A tryptophan on a β-strand of the bacterial ribosomal silencing factor RsfS lay at the heart of the site covered by a designed nanobody. Structures and outcomes alike were computed, not measured: each change in binding reflects how a structure prediction model rated that mutant's interface.

Target sequence: MAVTPFELARIAAVAADDKKAKDILVLDLSDQTDVCDYFVICTGDNARMADSIVDEIREKIRKNTGLSPLSTEGREGLKWILVDYGSVVVHVFQPEVRDYYRLERLWEDAPRVDVGLEA

Starting nanobody, numbered sequentially along the chain: EVQLVESGGGLVQAGGSLRLSCAASGFTGIIRVTDWYRQAPGKQRVVVASIFSSGIIIYSNSVKGRFTISRDNAKNTVYLQMNSLKPEDTAVYYCAAPYEDYDYDIYEYWGQGTQVTVSS

Predicted structure:
Amino acid sequence: MAVTPFELARIAAVAADDKKAKDILVLDLSDQTDVCDYFVICTGDNARMADSIVDEIREKIRKNTGLSPLSTEGREGLKWILVDYGSVVVHVFQPEVRDYYRLERLWEDAPRVDVGLEA
Amino acid sequence: EVQLVESGGGLVQAGGSLRLSCAASGFTGIIRVTDWYRQAPGKQRVVVASIFSSGIIIYSNSVKGRFTISRDNAKNTVYLQMNSLKPEDTAVYYCAAPYEDYDYDIYEYWGQGTQVTVSS
């Protein structure tokens, strides 16, 4: 089944939410970059939670789309994990690094995207 | 010792071009992202472009279409090609990169800055 970049970002965000990730944001970067459309940014409270969030995201994307990451960075430290799917890049932070390297503040003017997470 | 060094700044007339370099040394792992910031006189430091190790590139709206960020992995250097320069581009330009040390702590490192002055 073909998937759009938006649907891919939504699958990632929903998977993160299912694992109780905090501060889930989807940034539309299509006007700021030539190579990807969305960042999906979230927080796992500790290394185990961050790792579990990444695993769920990868499993849900593989199950629903058949896609595997083009690359993954930060798996050794689990403080900032970057999972690159091309059109969508997922960032999972622990809180200290989220506060220190404020990726969403760097690109604060990028539109936030509502992907339909339930309250 | 982790170090970032900017070069290539200078004085140029409006409409001109400059190429900035950010040479990295002492990084033992992958630099996940390198950012270019600028700080105009009396203003806050703001990001203008980022390049990720994966090749993802992001521009601020104020420079997109005029500036190009690139990387030479053989030289461990990131470039900012600045075309169609405007007086509003006058600033000190800094490169910065987060670095994950051997204890997996992440710190952001900054160069000392290079001055770009665009005269009308």

That tryptophan, W80, met the nanobody's CDR1 and CDR3, which also reached target Y100 and Y101. CDR2 covered the target's strand residues F39, L82 and V89 and ran beside its Q32–V35 loop, while framework side chains rested on target L106 and W107. This nanobody was the first working design, the reference from which mutants were made and against which they were judged.

F52N+G55V, in CDR2, scored far below the working design. F52 had lain against target F39, L82 and H91, and G55 had grazed target V35. The mutant could not be placed reliably. Losing an aromatic ring from a largely nonpolar patch or crowding a glycine position could each have been responsible.

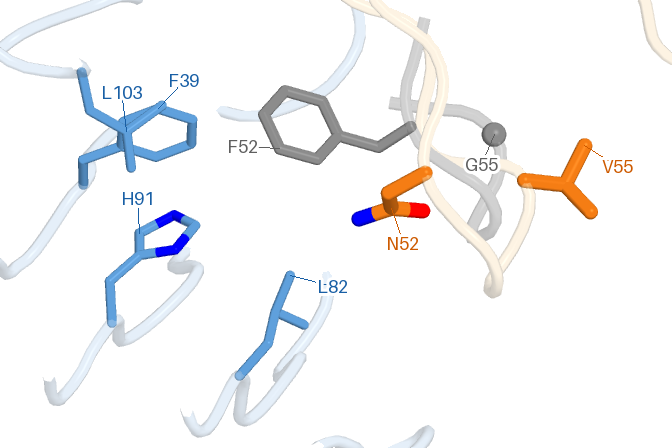
F52N+G55V beside target F39, L82, H91 and L103, with old side chains in gray, new ones in orange and target residues in blue. Throughout, dashed lines are the polar contacts of just the one model drawn; the text goes by what most predictions agree on, which may be fewer bonds.

S50K, also in CDR2, was predicted to impair binding. The serine had only brushed target W107, and the lysine mutant gave no dependable structure. A charge was probably unwelcome beside that hydrophobic ring.

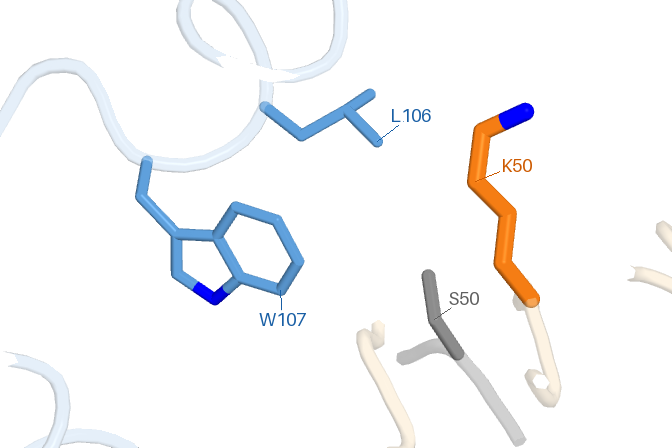
S50K near target L106 and W107.

In CDR3, P98A outperformed the working design in silico and replaced it. Proline had touched target W80 and Y101. Alanine kept only Y101, while binder F52 gained contact with W80. Removing the rigid proline may have let the loops settle better around the tryptophan.

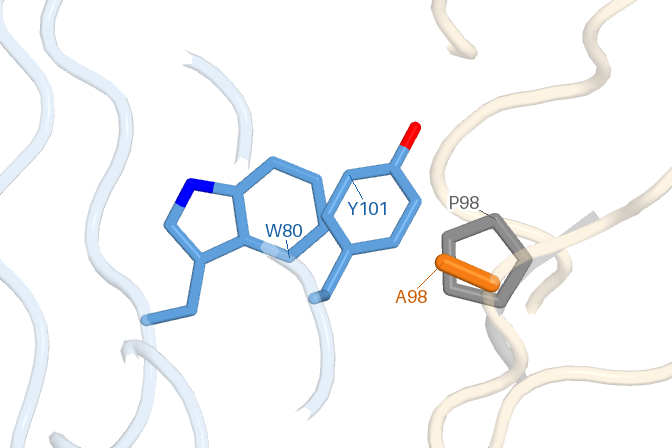
P98A with target W80 and Y101.

S53R left predicted binding about the same and was not kept. This CDR2 serine had hydrogen-bonded to target E73, whereas arginine lay against the glutamate without forming the salt bridge their charges might suggest. Elsewhere, binder I56 gained contact with target F39, and binder K64 with target D31.

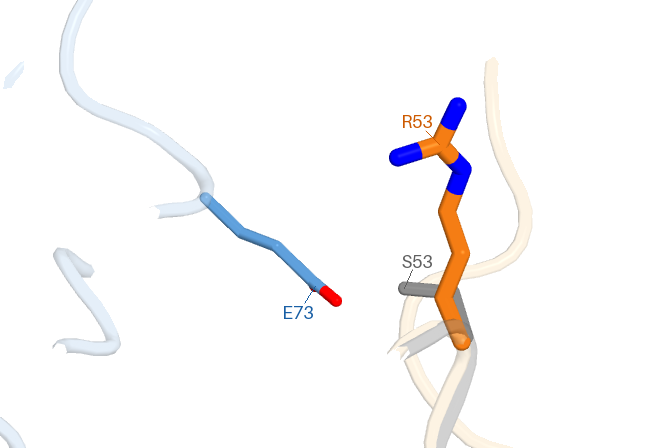
S53R next to target E73.

The CDR3 mutant I106K was expected to be a much weaker binder. Isoleucine had nestled against target W80 and V97, and with lysine no convincing binding mode emerged. The likely cost was an ammonium group on a surface suited to hydrocarbon.

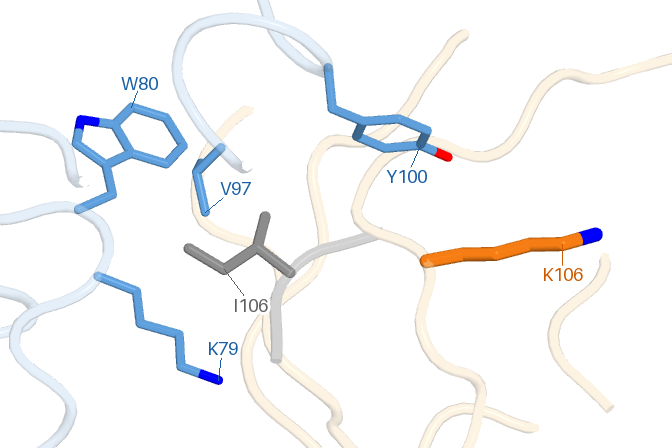
I106K overlaid on the earlier design's pose, with target K79, W80, V97 and Y100.

R32N+I58Q was predicted to destabilize the complex severely. In CDR1, R32 had formed a salt bridge with target E73, leaned on target W80 and hydrogen-bonded to its backbone. In CDR2, I58 had fitted among target Q32, T33, F39 and W107. Neutral amides thus replaced both a charge and a hydrophobic contact. The mutant's placement was uncertain, and the two effects could not be separated.

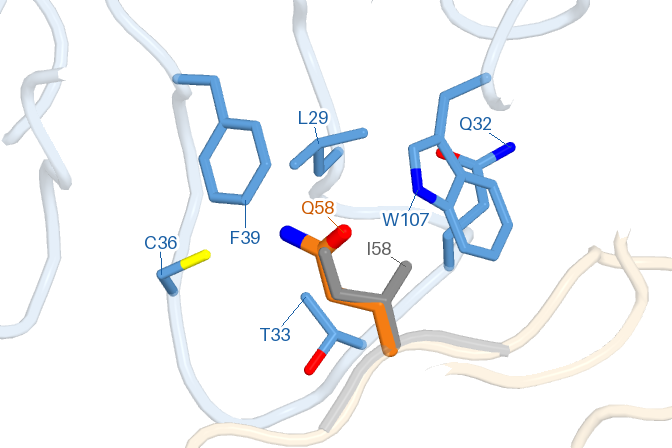
I58Q overlaid on the earlier design's pose, with target Q32, T33, F39 and W107.

Y107D, in CDR3, scored about level with the working design, which stayed in place. The tyrosine had skimmed target Y100, and aspartate found no lasting partner. Binder A98 lost target Y101 and binder E108 lost target Y100, suggesting that these contacts carried little weight.

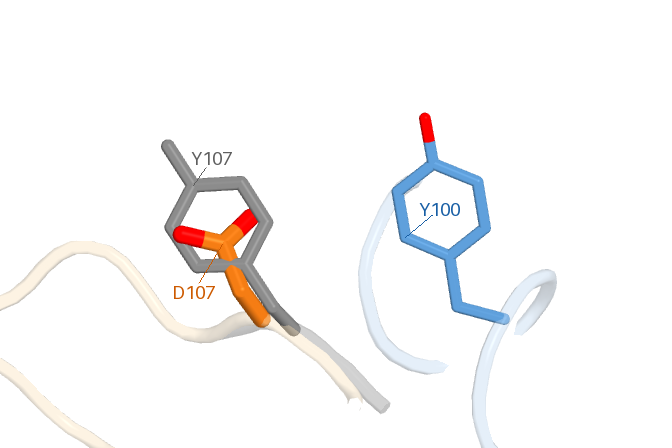
Y107D beside target Y100.

S50M made no clear difference to predicted binding and was set aside. Methionine settled against target W107, which serine had scarcely reached. Since a long side chain fitted here, lysine's earlier penalty more likely arose from charge than from size.

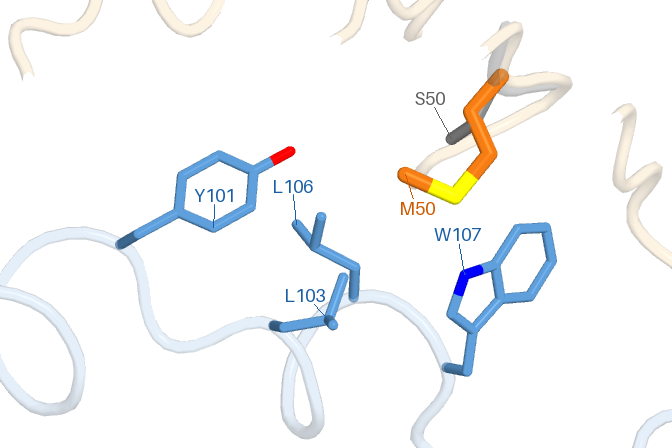
S50M among target Y101, L103, L106 and W107.

I58T underperformed by a wide margin in silico. With threonine in place of the isoleucine that had met target Q32, T33, F39 and W107, no trustworthy complex was obtained. Threonine is also β-branched, but shorter and polar, so the aromatic rings apparently needed a fuller hydrophobic partner.

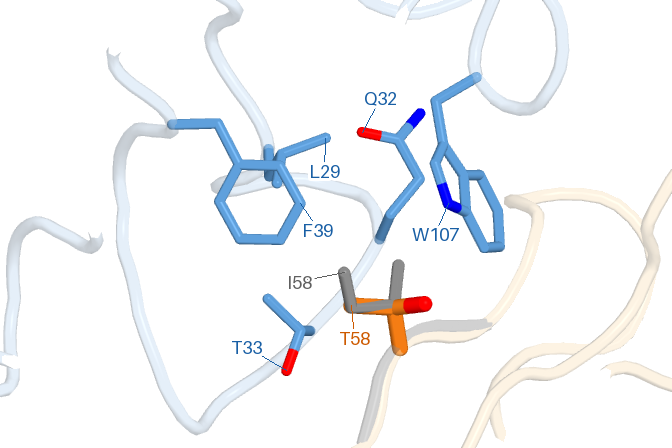
I58T overlaid on the earlier design's pose, with target L29, Q32, T33, F39 and W107.

The CDR3 pair Y104G+E108L was predicted neither to improve nor to impair binding, and was not retained. Y104 had covered target E76 and G77, while glycine only grazed G77 and K79. Leucine gave up E108's packing and backbone hydrogen bond with target Y100. These contacts seemed dispensable, although gains by binder I56 and K64 may have offset their loss.

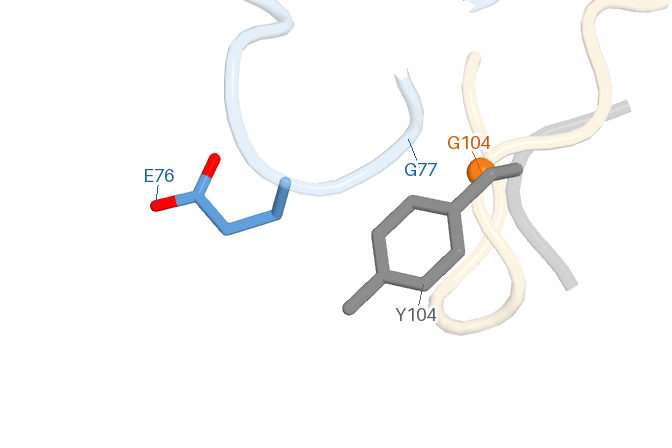
Y104G beside target E76 and G77.

V33Y+D35I, in CDR1, scored below the working design. V33 had touched target W80 and Y101, and tyrosine kept W80 but exchanged Y101 for L106 and W107. Isoleucine traded D35's hydrogen bond to target Y101 for contact with L106. CDR3 picked up contacts with Y101, but these apparently did not compensate for CDR1 letting go of it.

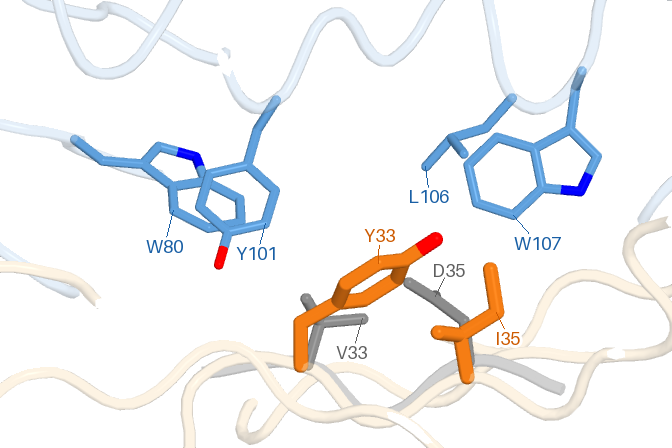
V33Y+D35I among target W80, Y101, L106 and W107.

I106M was expected to bind about as well as the working design and was not adopted. Methionine preserved the isoleucine's contacts with target W80 and V97. Taken with I106K, this suggested that nonpolar character mattered more here than exact shape.

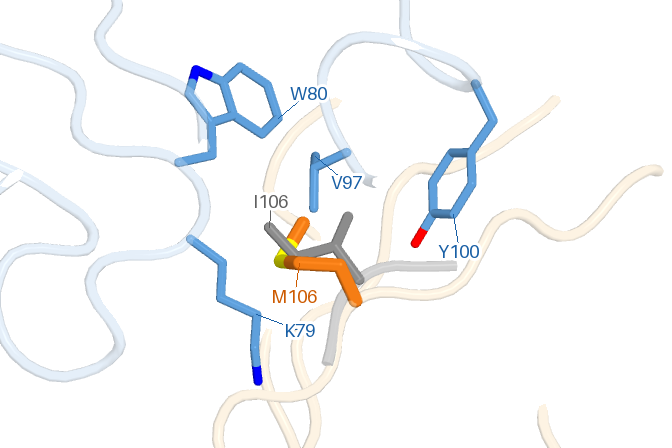
I106M with target K79, W80, V97 and Y100.

I58S+E100Y was predicted to impair binding greatly, and its pose could not be established. E100, in CDR3, had made only glancing contact with target G74, whereas serine removed most of the hydrocarbon facing target F39 and W107. Given I58T, the substitution at 58 plausibly sufficed, though E100Y was never tested alone.

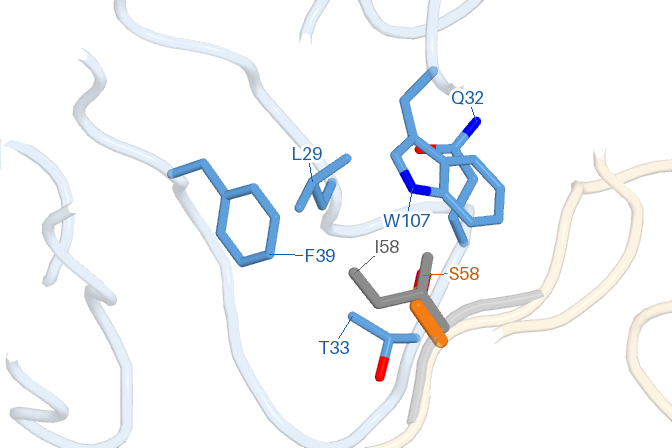
I58S overlaid on the earlier design's pose, with target L29, Q32, T33, F39 and W107.

D35I by itself scored on a par with the working design and was left behind. The hydrogen bond to target Y101 again gave way to a nonpolar contact with L106, while binder I106 and Y107 engaged Y101. The earlier double mutant's deficit therefore probably came from the bulky V33Y, alone or in combination.

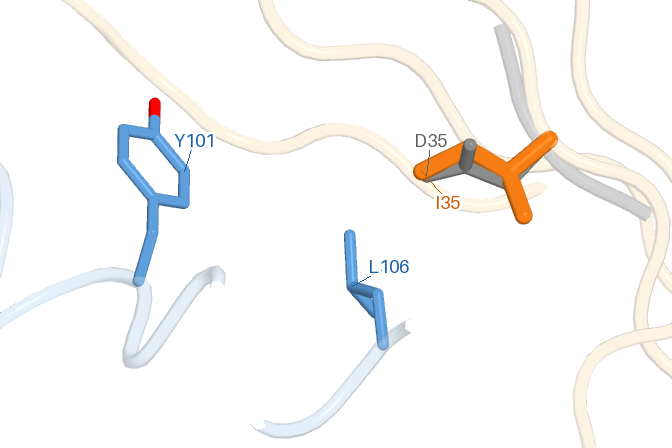
D35I with target Y101 and L106.

S53R+S54N, in CDR2, was predicted to stabilize the complex and became the working design. Arginine again replaced a hydrogen bond to target E73 with packing. Asparagine kept the backbone hydrogen bond from position 54 to E73 and added a bond to target D84, whose carboxylate suits an amide donor. Because S53R alone had been neutral, the gain probably came from S54N, perhaps with help from its neighbor.

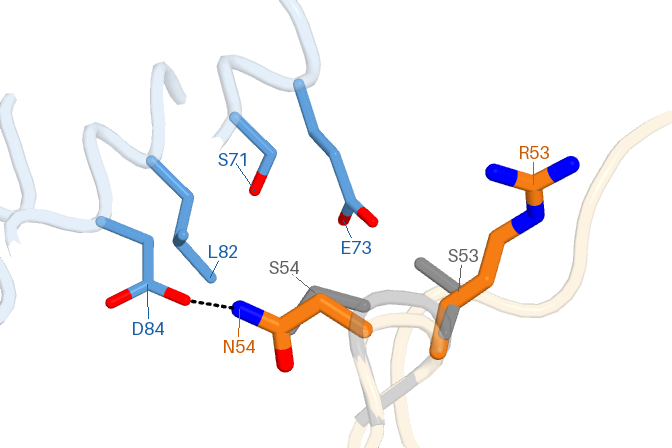
S53R+S54N near target S71, E73, L82 and D84.

A98L scored above this new working design and was carried forward. Alanine had touched only target Y101, but leucine reached W80, Y100 and Y101. Binder D35 also drew against Y101, and binder F52 exchanged target L103 for L82, while binder E108 lost its backbone bond to Y100. Leucine seemed to fill the aromatic cluster without imposing proline's backbone constraint.

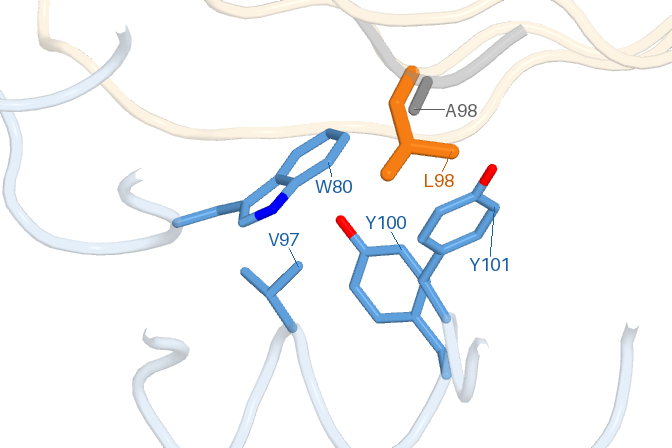
A98L among target W80, V97, Y100 and Y101.

The best design overall thus carried S53R+S54N+P98L. It was expected to be a much stronger binder than the starting nanobody, and its interface was modelled with confidence.

Final sequence: EVQLVESGGGLVQAGGSLRLSCAASGFTGIIRVTDWYRQAPGKQRVVVASIFRNGIIIYSNSVKGRFTISRDNAKNTVYLQMNSLKPEDTAVYYCAALYEDYDYDIYEYWGQGTQVTVSS

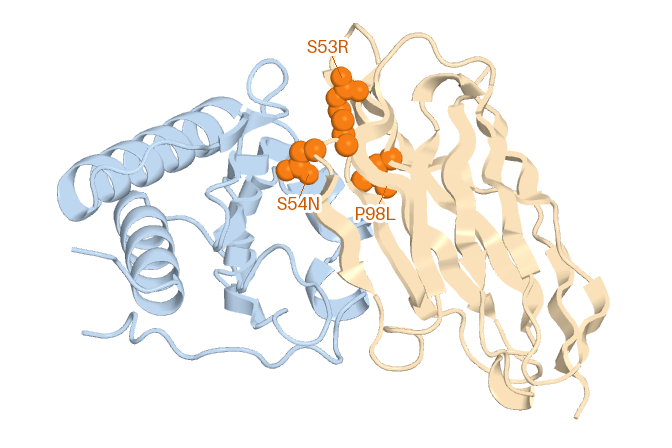
The whole final complex, with the target in pale blue, the binder in pale orange and the side chains of S53R+S54N+P98L as orange spheres.

Against RsfS, the predictions favored a binder that covered two hydrophobic patches. Around target W80, V97, Y100 and Y101, they preferred leucine at binder position 98, isoleucine or methionine at 106, and probably a compact valine at 33. Around target F39, L82 and W107, they called for isoleucine at 58 and, less certainly, phenylalanine at 52. The target's acidic E73 and D84 were best served by binder N54 alongside R53, and by R32, although R32 and F52 were changed only in double mutants. Binder positions 35, 104, 107 and 108 tolerated the substitutions tried. What the predictions disfavored most clearly was polarity against the hydrophobic patches: lysine at 50 or 106, and a polar side chain at 58.